Interviewer: A phenylalanine sits on a helix of our target, an HTH hxlR-type domain-containing protein, amid the surface covered by a 70-residue minibinder.

The target sequence is: MTESELNKAIAPASYALNILAGKWNLKILAVLCSYNEIRYNELKRKVYGITGTMLNQSLKDLIENGIVQRVQYNEVPSRVEYSLTGAGLELIPIFEQLFLWGENQLEKSKS

The starting binder is: SSKEELISIAIELMKALKKGDKEKVEELLEKLEKFAEKNPDYKEIIYEVIELIKKGNNRGFFILFFIILN

A model of the two together, with the target as the first chain:
Amino acid sequence: MTESELNKAIAPASYALNILAGKWNLKILAVLCSYNEIRYNELKRKVYGITGTMLNQSLKDLIENGIVQRVQYNEVPSRVEYSLTGAGLELIPIFEQLFLWGENQLEKSKS
Amino acid sequence: SSKEELISIAIELMKALKKGDKEKVEELLEKLEKFAEKNPDYKEIIYEVIELIKKGNNRGFFILFFIILN
């Protein structure tokens, strides 16, 4: 197997792990799963410690990957809301299973 | 540690919400209130989560992992 063939084979896992392991990505997803939709400034306030630059970059990445959606409503003044897409919502049960697995492993290490 | 206590409550809360066990949820919300009183840095965020869950927003518990990961 060539190096190029190996890189293609692991790309799906690398993609998923980069999304799941992102410090700001997880915190942003946690807020978005708790509110049906939320404005930029409210999202920034609820993600403690994030800067505007960090939030902008994380949102851009999450939107480009189809995990988060940005909707602009035609009203005056204009309203912009962020929310999870269907693909984004699919990550929630994956995290829940990861947390349960981690709890079980920690409980075993105590016995 | 305070983080370990919060993680334990958050996981139990997730389990109770998925089962629809309303009595266990109420019990765990009381534990969260006691935790928040002992840990002022978390107080405002924890009461926000409690209010979300009381309004029927069962995903509100997920914010607790945001606190944990911070």

How do they meet?

Designer: The structures are modelled, so every effect on binding is a prediction rather than a measurement. That ring is target Phe99, touched by Phe62 and Phe65 on the binder's fourth helix. The binder's first helix lies along target Glu96, Leu100 and Glu103, and its third reaches target Tyr35 and Lys46.

Interviewer: In what direction, if any, would I7F/I11V/I63L move binding?

Designer: Upward, by prediction, and this becomes the working design. On the first helix, Ile7 has no lasting contact, whereas Phe7 lies against target Phe99, Gly102, Glu103 and Leu106. Val11 keeps target Glu103 and adds Phe99. On the fourth helix, Leu63 reaches beyond target Ser34 to Val31 and Tyr35. Broader packing probably helps, though no substitution can be credited alone.

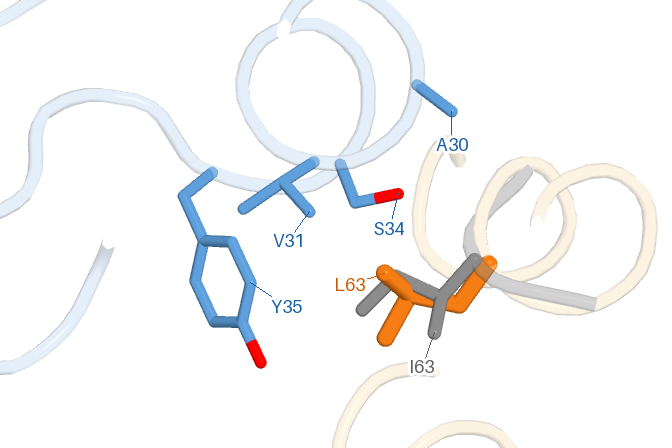
I63L is shown with the old side chain gray, the new one orange, and target Val31, Ser34 and Tyr35 blue. Here and below, any dashes link polar atoms that lie close in one sampled model; some don't hold up in repeat predictions, and the text doesn't count them.

Interviewer: Consider V11H. Does it raise, lower or preserve binding?

Designer: It lowers predicted binding. Val11 rests against target Phe99 and Glu103, while the histidine variant has no reliable placement. A larger, polar ring may fit poorly where a compact hydrophobic side chain sits.

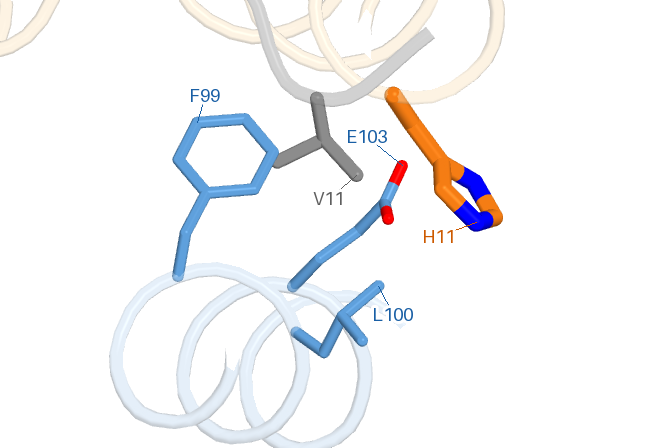
V11H is shown beside target Phe99, Leu100 and Glu103.

Interviewer: Does F7A/E48W/N57H show enhanced affinity over the working design?

Designer: No, predicted affinity is greatly diminished. The binder gives up the Phe7 ring, Glu48's polar links to target Tyr35 and Lys46, and the loop residue Asn57, which hydrogen-bonds to the backbone of target Ser34. No dependable complex emerges, and any of these losses could contribute.

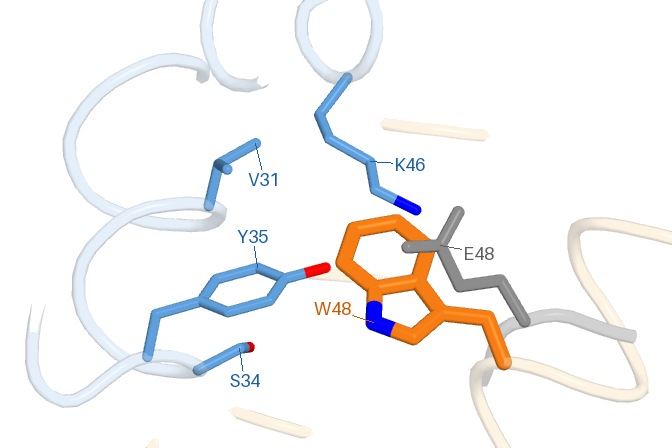
E48W is shown near target Val31, Ser34, Tyr35 and Lys46.

Interviewer: Does E48W alone impair binding?

Designer: Yes, modelled binding is impaired, and the docking is uncertain. From the third helix, Glu48 hydrogen-bonds to target Tyr35 and forms a salt bridge with target Lys46, which neutral tryptophan cannot reproduce. The drop is smaller than in the previous round, suggesting that F7A, N57H or both add harm.

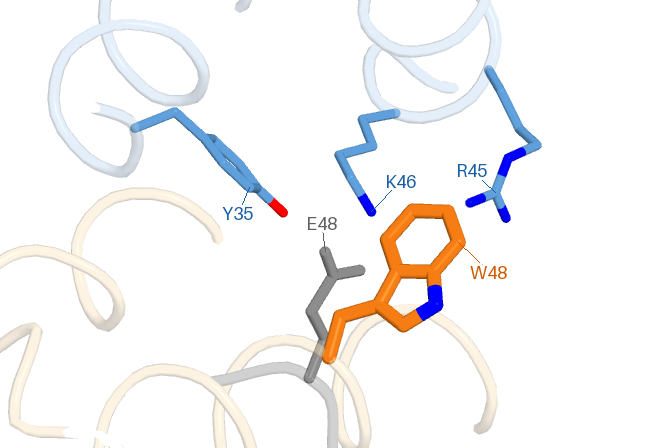
E48W is shown with target Tyr35, Arg45 and Lys46.

Interviewer: Which way, if any, would F7Y/F62Y/F66A move binding?

Designer: Predicted binding stays about where it is, so the working design stands. Tyr7 hydrogen-bonds to the target backbone at Phe99 and Glu103 but leaves Gly102 and Leu106. Tyr62 gains a hydrogen bond to target Glu96 while leaving Phe95 and Phe99. Ala66 only grazes the surface, where Phe66 covers target Lys27, Lys46, Val47 and Tyr48. The new hydrogen bonds may offset lost packing.

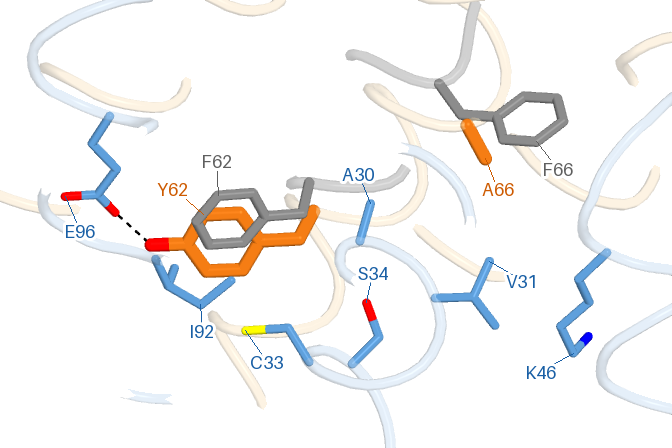
F62Y and F66A are shown among target Ala30, Cys33, Lys46, Ile92 and Glu96.

Interviewer: Consider F7K/R59S/N70W. Is binding raised, lowered or preserved?

Designer: Lowered, in the prediction, with no clear bound arrangement. Lysine puts a charge in place of the Phe7 ring. Serine is much shorter than Arg59, which reaches from the fourth helix to target Cys33 and Ile92. Tryptophan replaces the terminal Asn70, a hydrogen-bond partner of target Lys27. Their effects cannot be separated.

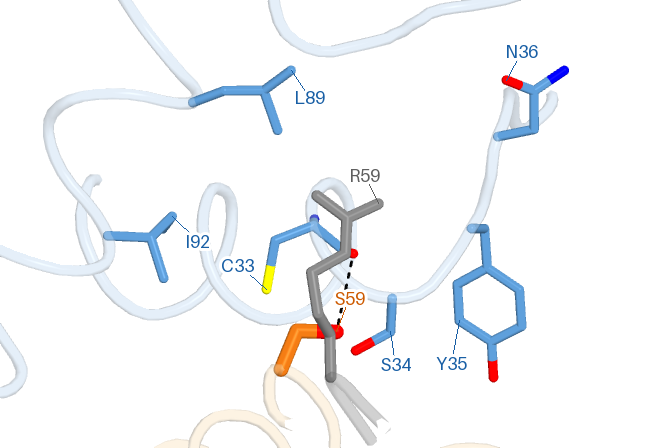
R59S is shown near target Cys33, Ser34 and Ile92.

Interviewer: Does F62N enhance affinity over the working design?

Designer: No, computed affinity is diminished. Binder Phe62 nestles among target Cys33, Ile92, Phe95 and Phe99. The variant cannot be placed reliably, but a small polar amide is probably a poor match for that hydrophobic patch.

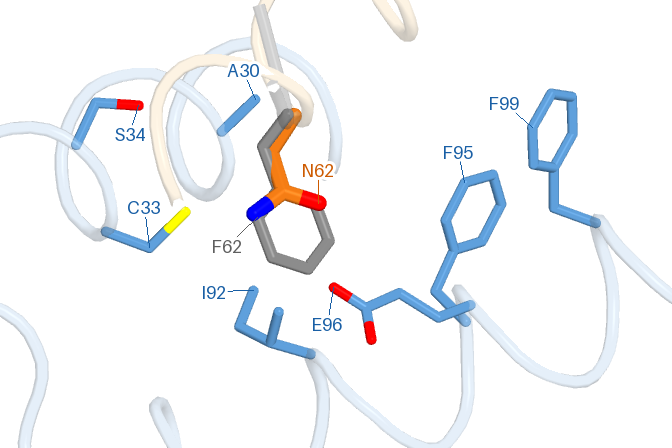
F62N is shown with target Cys33, Ile92, Phe95 and Phe99.

Interviewer: Does R59L/F65M/F66Y impair binding?

Designer: Yes, predicted binding is severely impaired. All three lie on the fourth helix, where Arg59 hydrogen-bonds to the backbone of target Cys33, Phe65 meets target Phe99, and Phe66 reaches target Lys27 and Tyr48. Leucine's side chain cannot donate a hydrogen bond, which may matter, but the new contacts are unresolved.

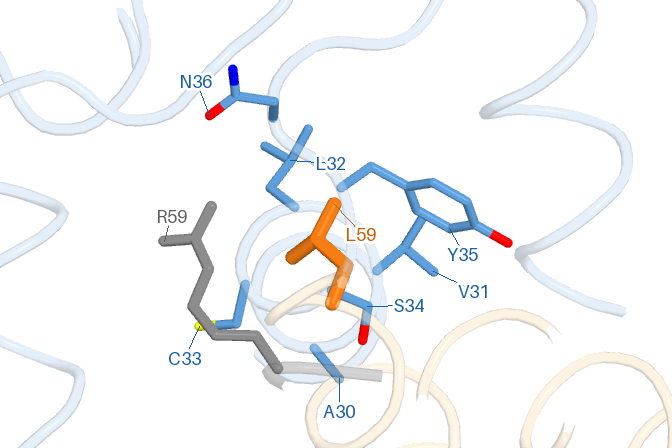
R59L is shown near target Cys33, Ser34 and Tyr35, with the variant laid onto the earlier design's pose.

Interviewer: In what direction, if any, would R59W move binding?

Designer: Sharply downward, by prediction, leaving no trustworthy docking. Arginine offers a flexible stem against target Cys33 and Ile92 and a polar tip for the Cys33 backbone. A rigid indole presumably cannot do both jobs.

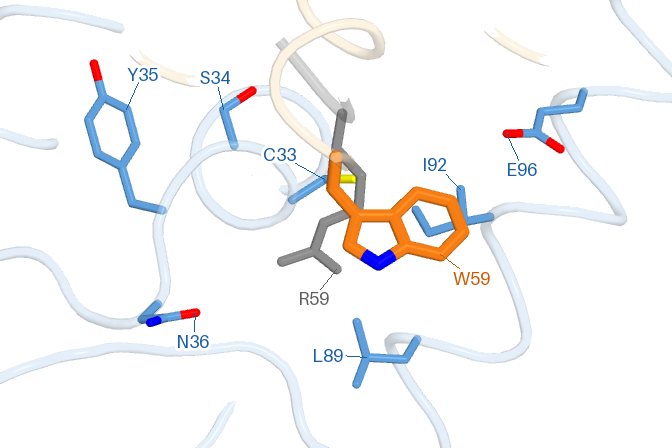
R59W is shown beside target Cys33, Ser34, Leu89 and Ile92.

Interviewer: Consider L52E. Does it raise, lower or preserve binding?

Designer: It roughly preserves modelled binding and is not carried forward. Leucine and glutamate both lean on target Tyr35 from the third helix. Glutamate's methylene groups may supply the contact while its charge stays in water.

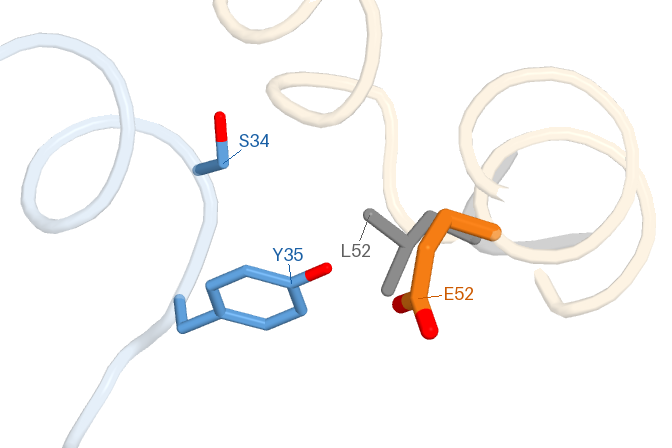
L52E is shown next to target Ser34 and Tyr35.

Interviewer: Does A10M show enhanced affinity over the working design?

Designer: Yes, predicted affinity is greatly enhanced, and the substitution is kept. Ala10, on the first helix, makes no consistent contact, but methionine reaches target Phe99. Binder Phe61 now touches that ring too. The long, flexible hydrophobic side chain probably fills a gap beside it.

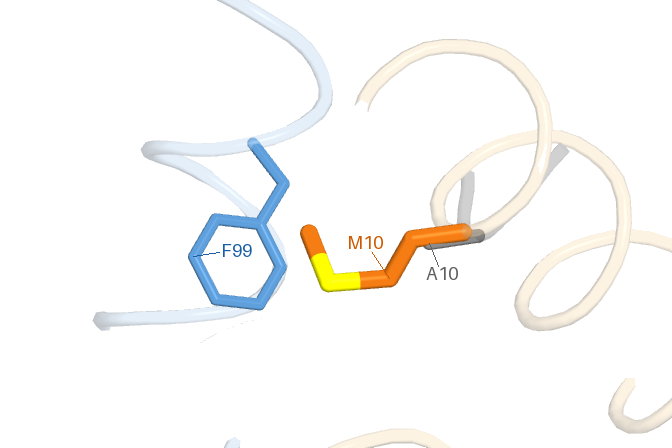
A10M is shown with target Phe99.

Interviewer: Does F7Q/M14F/F61K impair binding?

Designer: Yes, computed binding suffers badly, and the binder's position becomes uncertain. Binder Phe7 and Phe61 both touch target Phe99, and both become polar. Met14, lying along target Glu96, Phe99 and Leu100, becomes a stiffer ring. Together they probably disrupt the hydrophobic cover over Phe99.

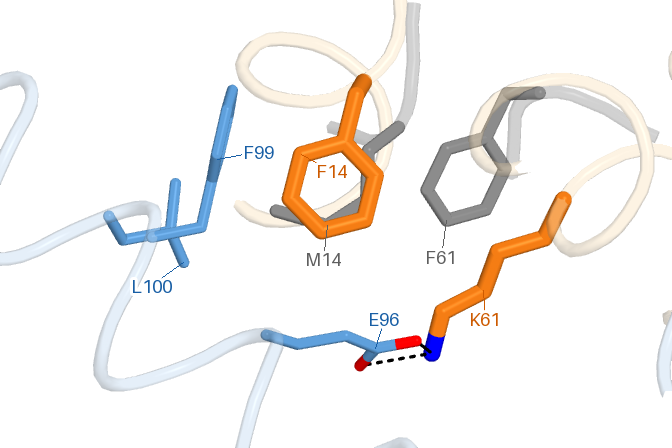
M14F and F61K are shown near target Glu96, Phe99 and Leu100.

Interviewer: Which way, if any, would M14W/L52I/F66V move binding?

Designer: Downward, in the prediction. Trp14 and Ile52 keep their predecessors' partners, while Val66 only brushes target Lys27 and Tyr48, where Phe66 packs. Binder Glu44 gains a salt bridge to target Arg45, but Asn57 loses its bond to target Ser34, Phe7 leaves target Gly102, and Phe62 leaves target Phe95. The binder seems to shift, with no single substitution clearly responsible.

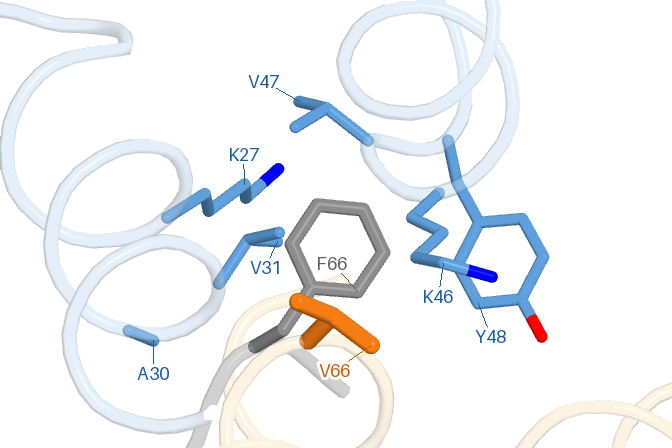
F66V is shown among target Lys27, Lys46, Val47 and Tyr48.

Interviewer: Consider N58D. Is binding raised, lowered or preserved?

Designer: Preserved, by prediction, and the working design keeps Asn58. Neither side chain engages the target steadily from this binder loop, which may be why the added charge matters little.

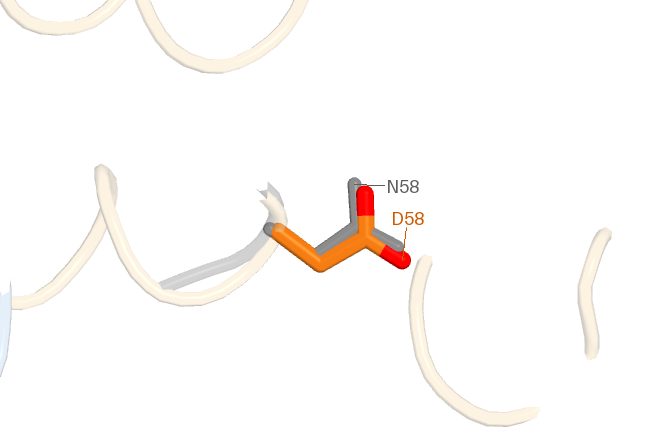
N58D is shown with no target residue close enough to draw.

Interviewer: Does F7Y/V11F/L63Y enhance affinity over the working design?

Designer: No, expected affinity is greatly diminished, with no credible bound arrangement. Tyr7 is tolerated in an earlier combination, so suspicion falls on the other substitutions. Val11 fits against target Phe99 and Glu103, and Leu63 against target Val31, Ser34 and Tyr35. An aromatic ring could crowd either spot.

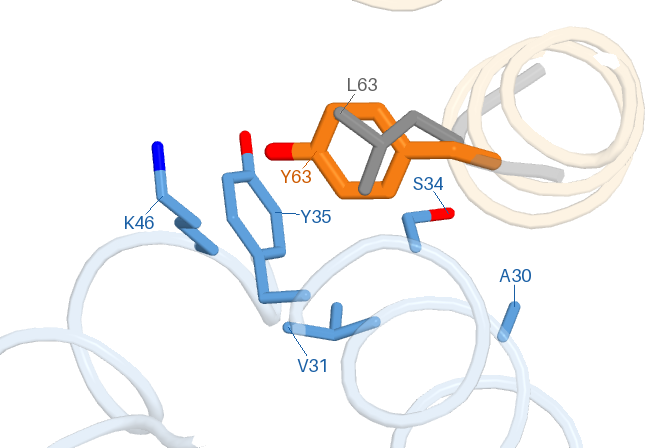
L63Y is shown beside target Val31, Ser34 and Tyr35.

Interviewer: Does G60A/F65L/F66V impair binding?

Designer: No, it greatly improves predicted binding, and all three join the working design. Ala60, like glycine, hardly meets target Ser34, though it may steady the fourth helix. Leu65 keeps target Phe99 and adds Ala30. Val66 keeps target Tyr48 but leaves Lys27 and Val47. Binder Tyr42 and Ile45 now reach target Tyr48, although Asn70 loses its bond to target Lys27. Smaller side chains may let the third helix approach, but F66V also appears in a losing round, so the credit belongs to the set.

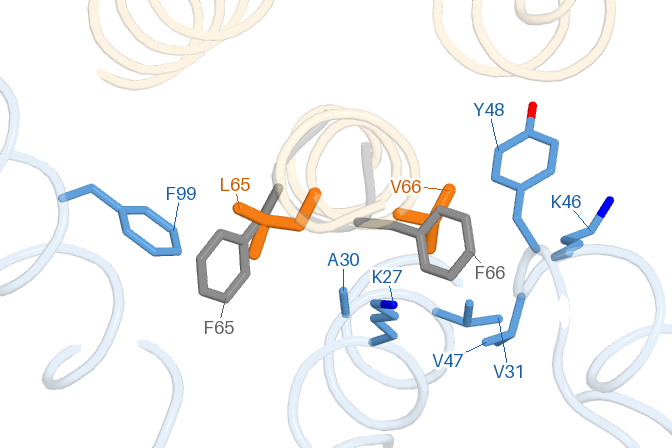
F66V and F65L are shown with target Lys27, Ala30, Tyr48 and Phe99.

Interviewer: In what direction, if any, would Y42V/L65V/N70I move binding?

Designer: Downward, as modelled. Val65 still touches target Ala30 and Phe99, and Ile70 keeps target Tyr48. However, Val42 lacks the tyrosine's contact with that Tyr48, and binder Ile45 and Val66 lose it too. Loosening this cluster probably contributes.

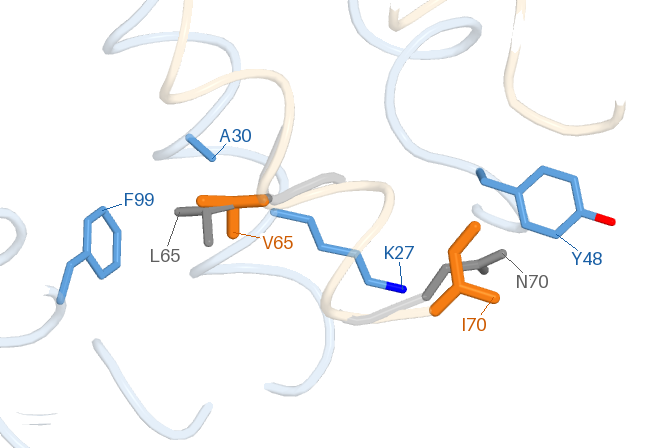
L65V and N70I are shown near target Lys27, Ala30, Tyr48 and Phe99.

Interviewer: Which design comes out best overall?

Designer: The one carrying I7F/A10M/I11V/G60A/I63L/F65L/F66V, which is predicted to bind far better than the start.

Its sequence is: SSKEELFSIMVELMKALKKGDKEKVEELLEKLEKFAEKNPDYKEIIYEVIELIKKGNNRAFFLLLVIILN

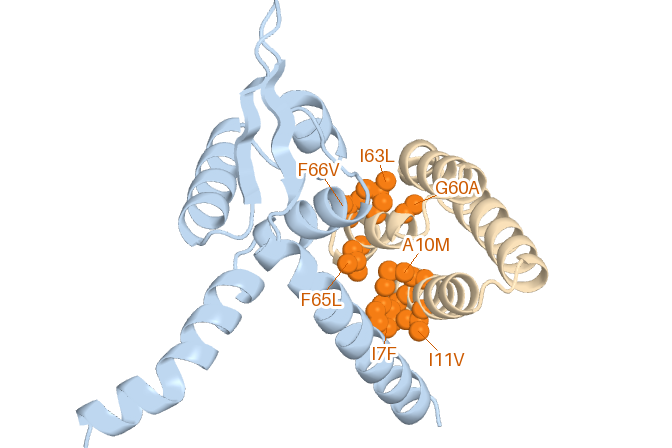
The whole final complex is shown with the target pale blue, the binder pale orange, and side chains that differ from the start as orange spheres.

Interviewer: What does this target want from a binder?

Designer: The predictions favor a hydrophobic enclosure around target Phe99: aromatic rings at binder positions 7 and 62, methionines at 10 and 14, and aliphatic Val11 and Leu65. Met10 gives the clearest individual gain. They also favor Leu63 against target Val31 and Tyr35, and Tyr42, Ile45 and Val66 around target Tyr48, though that evidence comes from combined substitutions.

Around this core, they favor keeping the polar links: Arg59 to the backbone of target Cys33, Glu48 to target Tyr35 and Lys46, and probably Asn57 to target Ser34. Binder positions 52 and 58 tolerate an acidic residue. The predictions argue against tryptophan at 48 or 59, a small polar residue at 62 and a ring at 11, and, less certainly, against removing the ring at 7 or adding one at 63.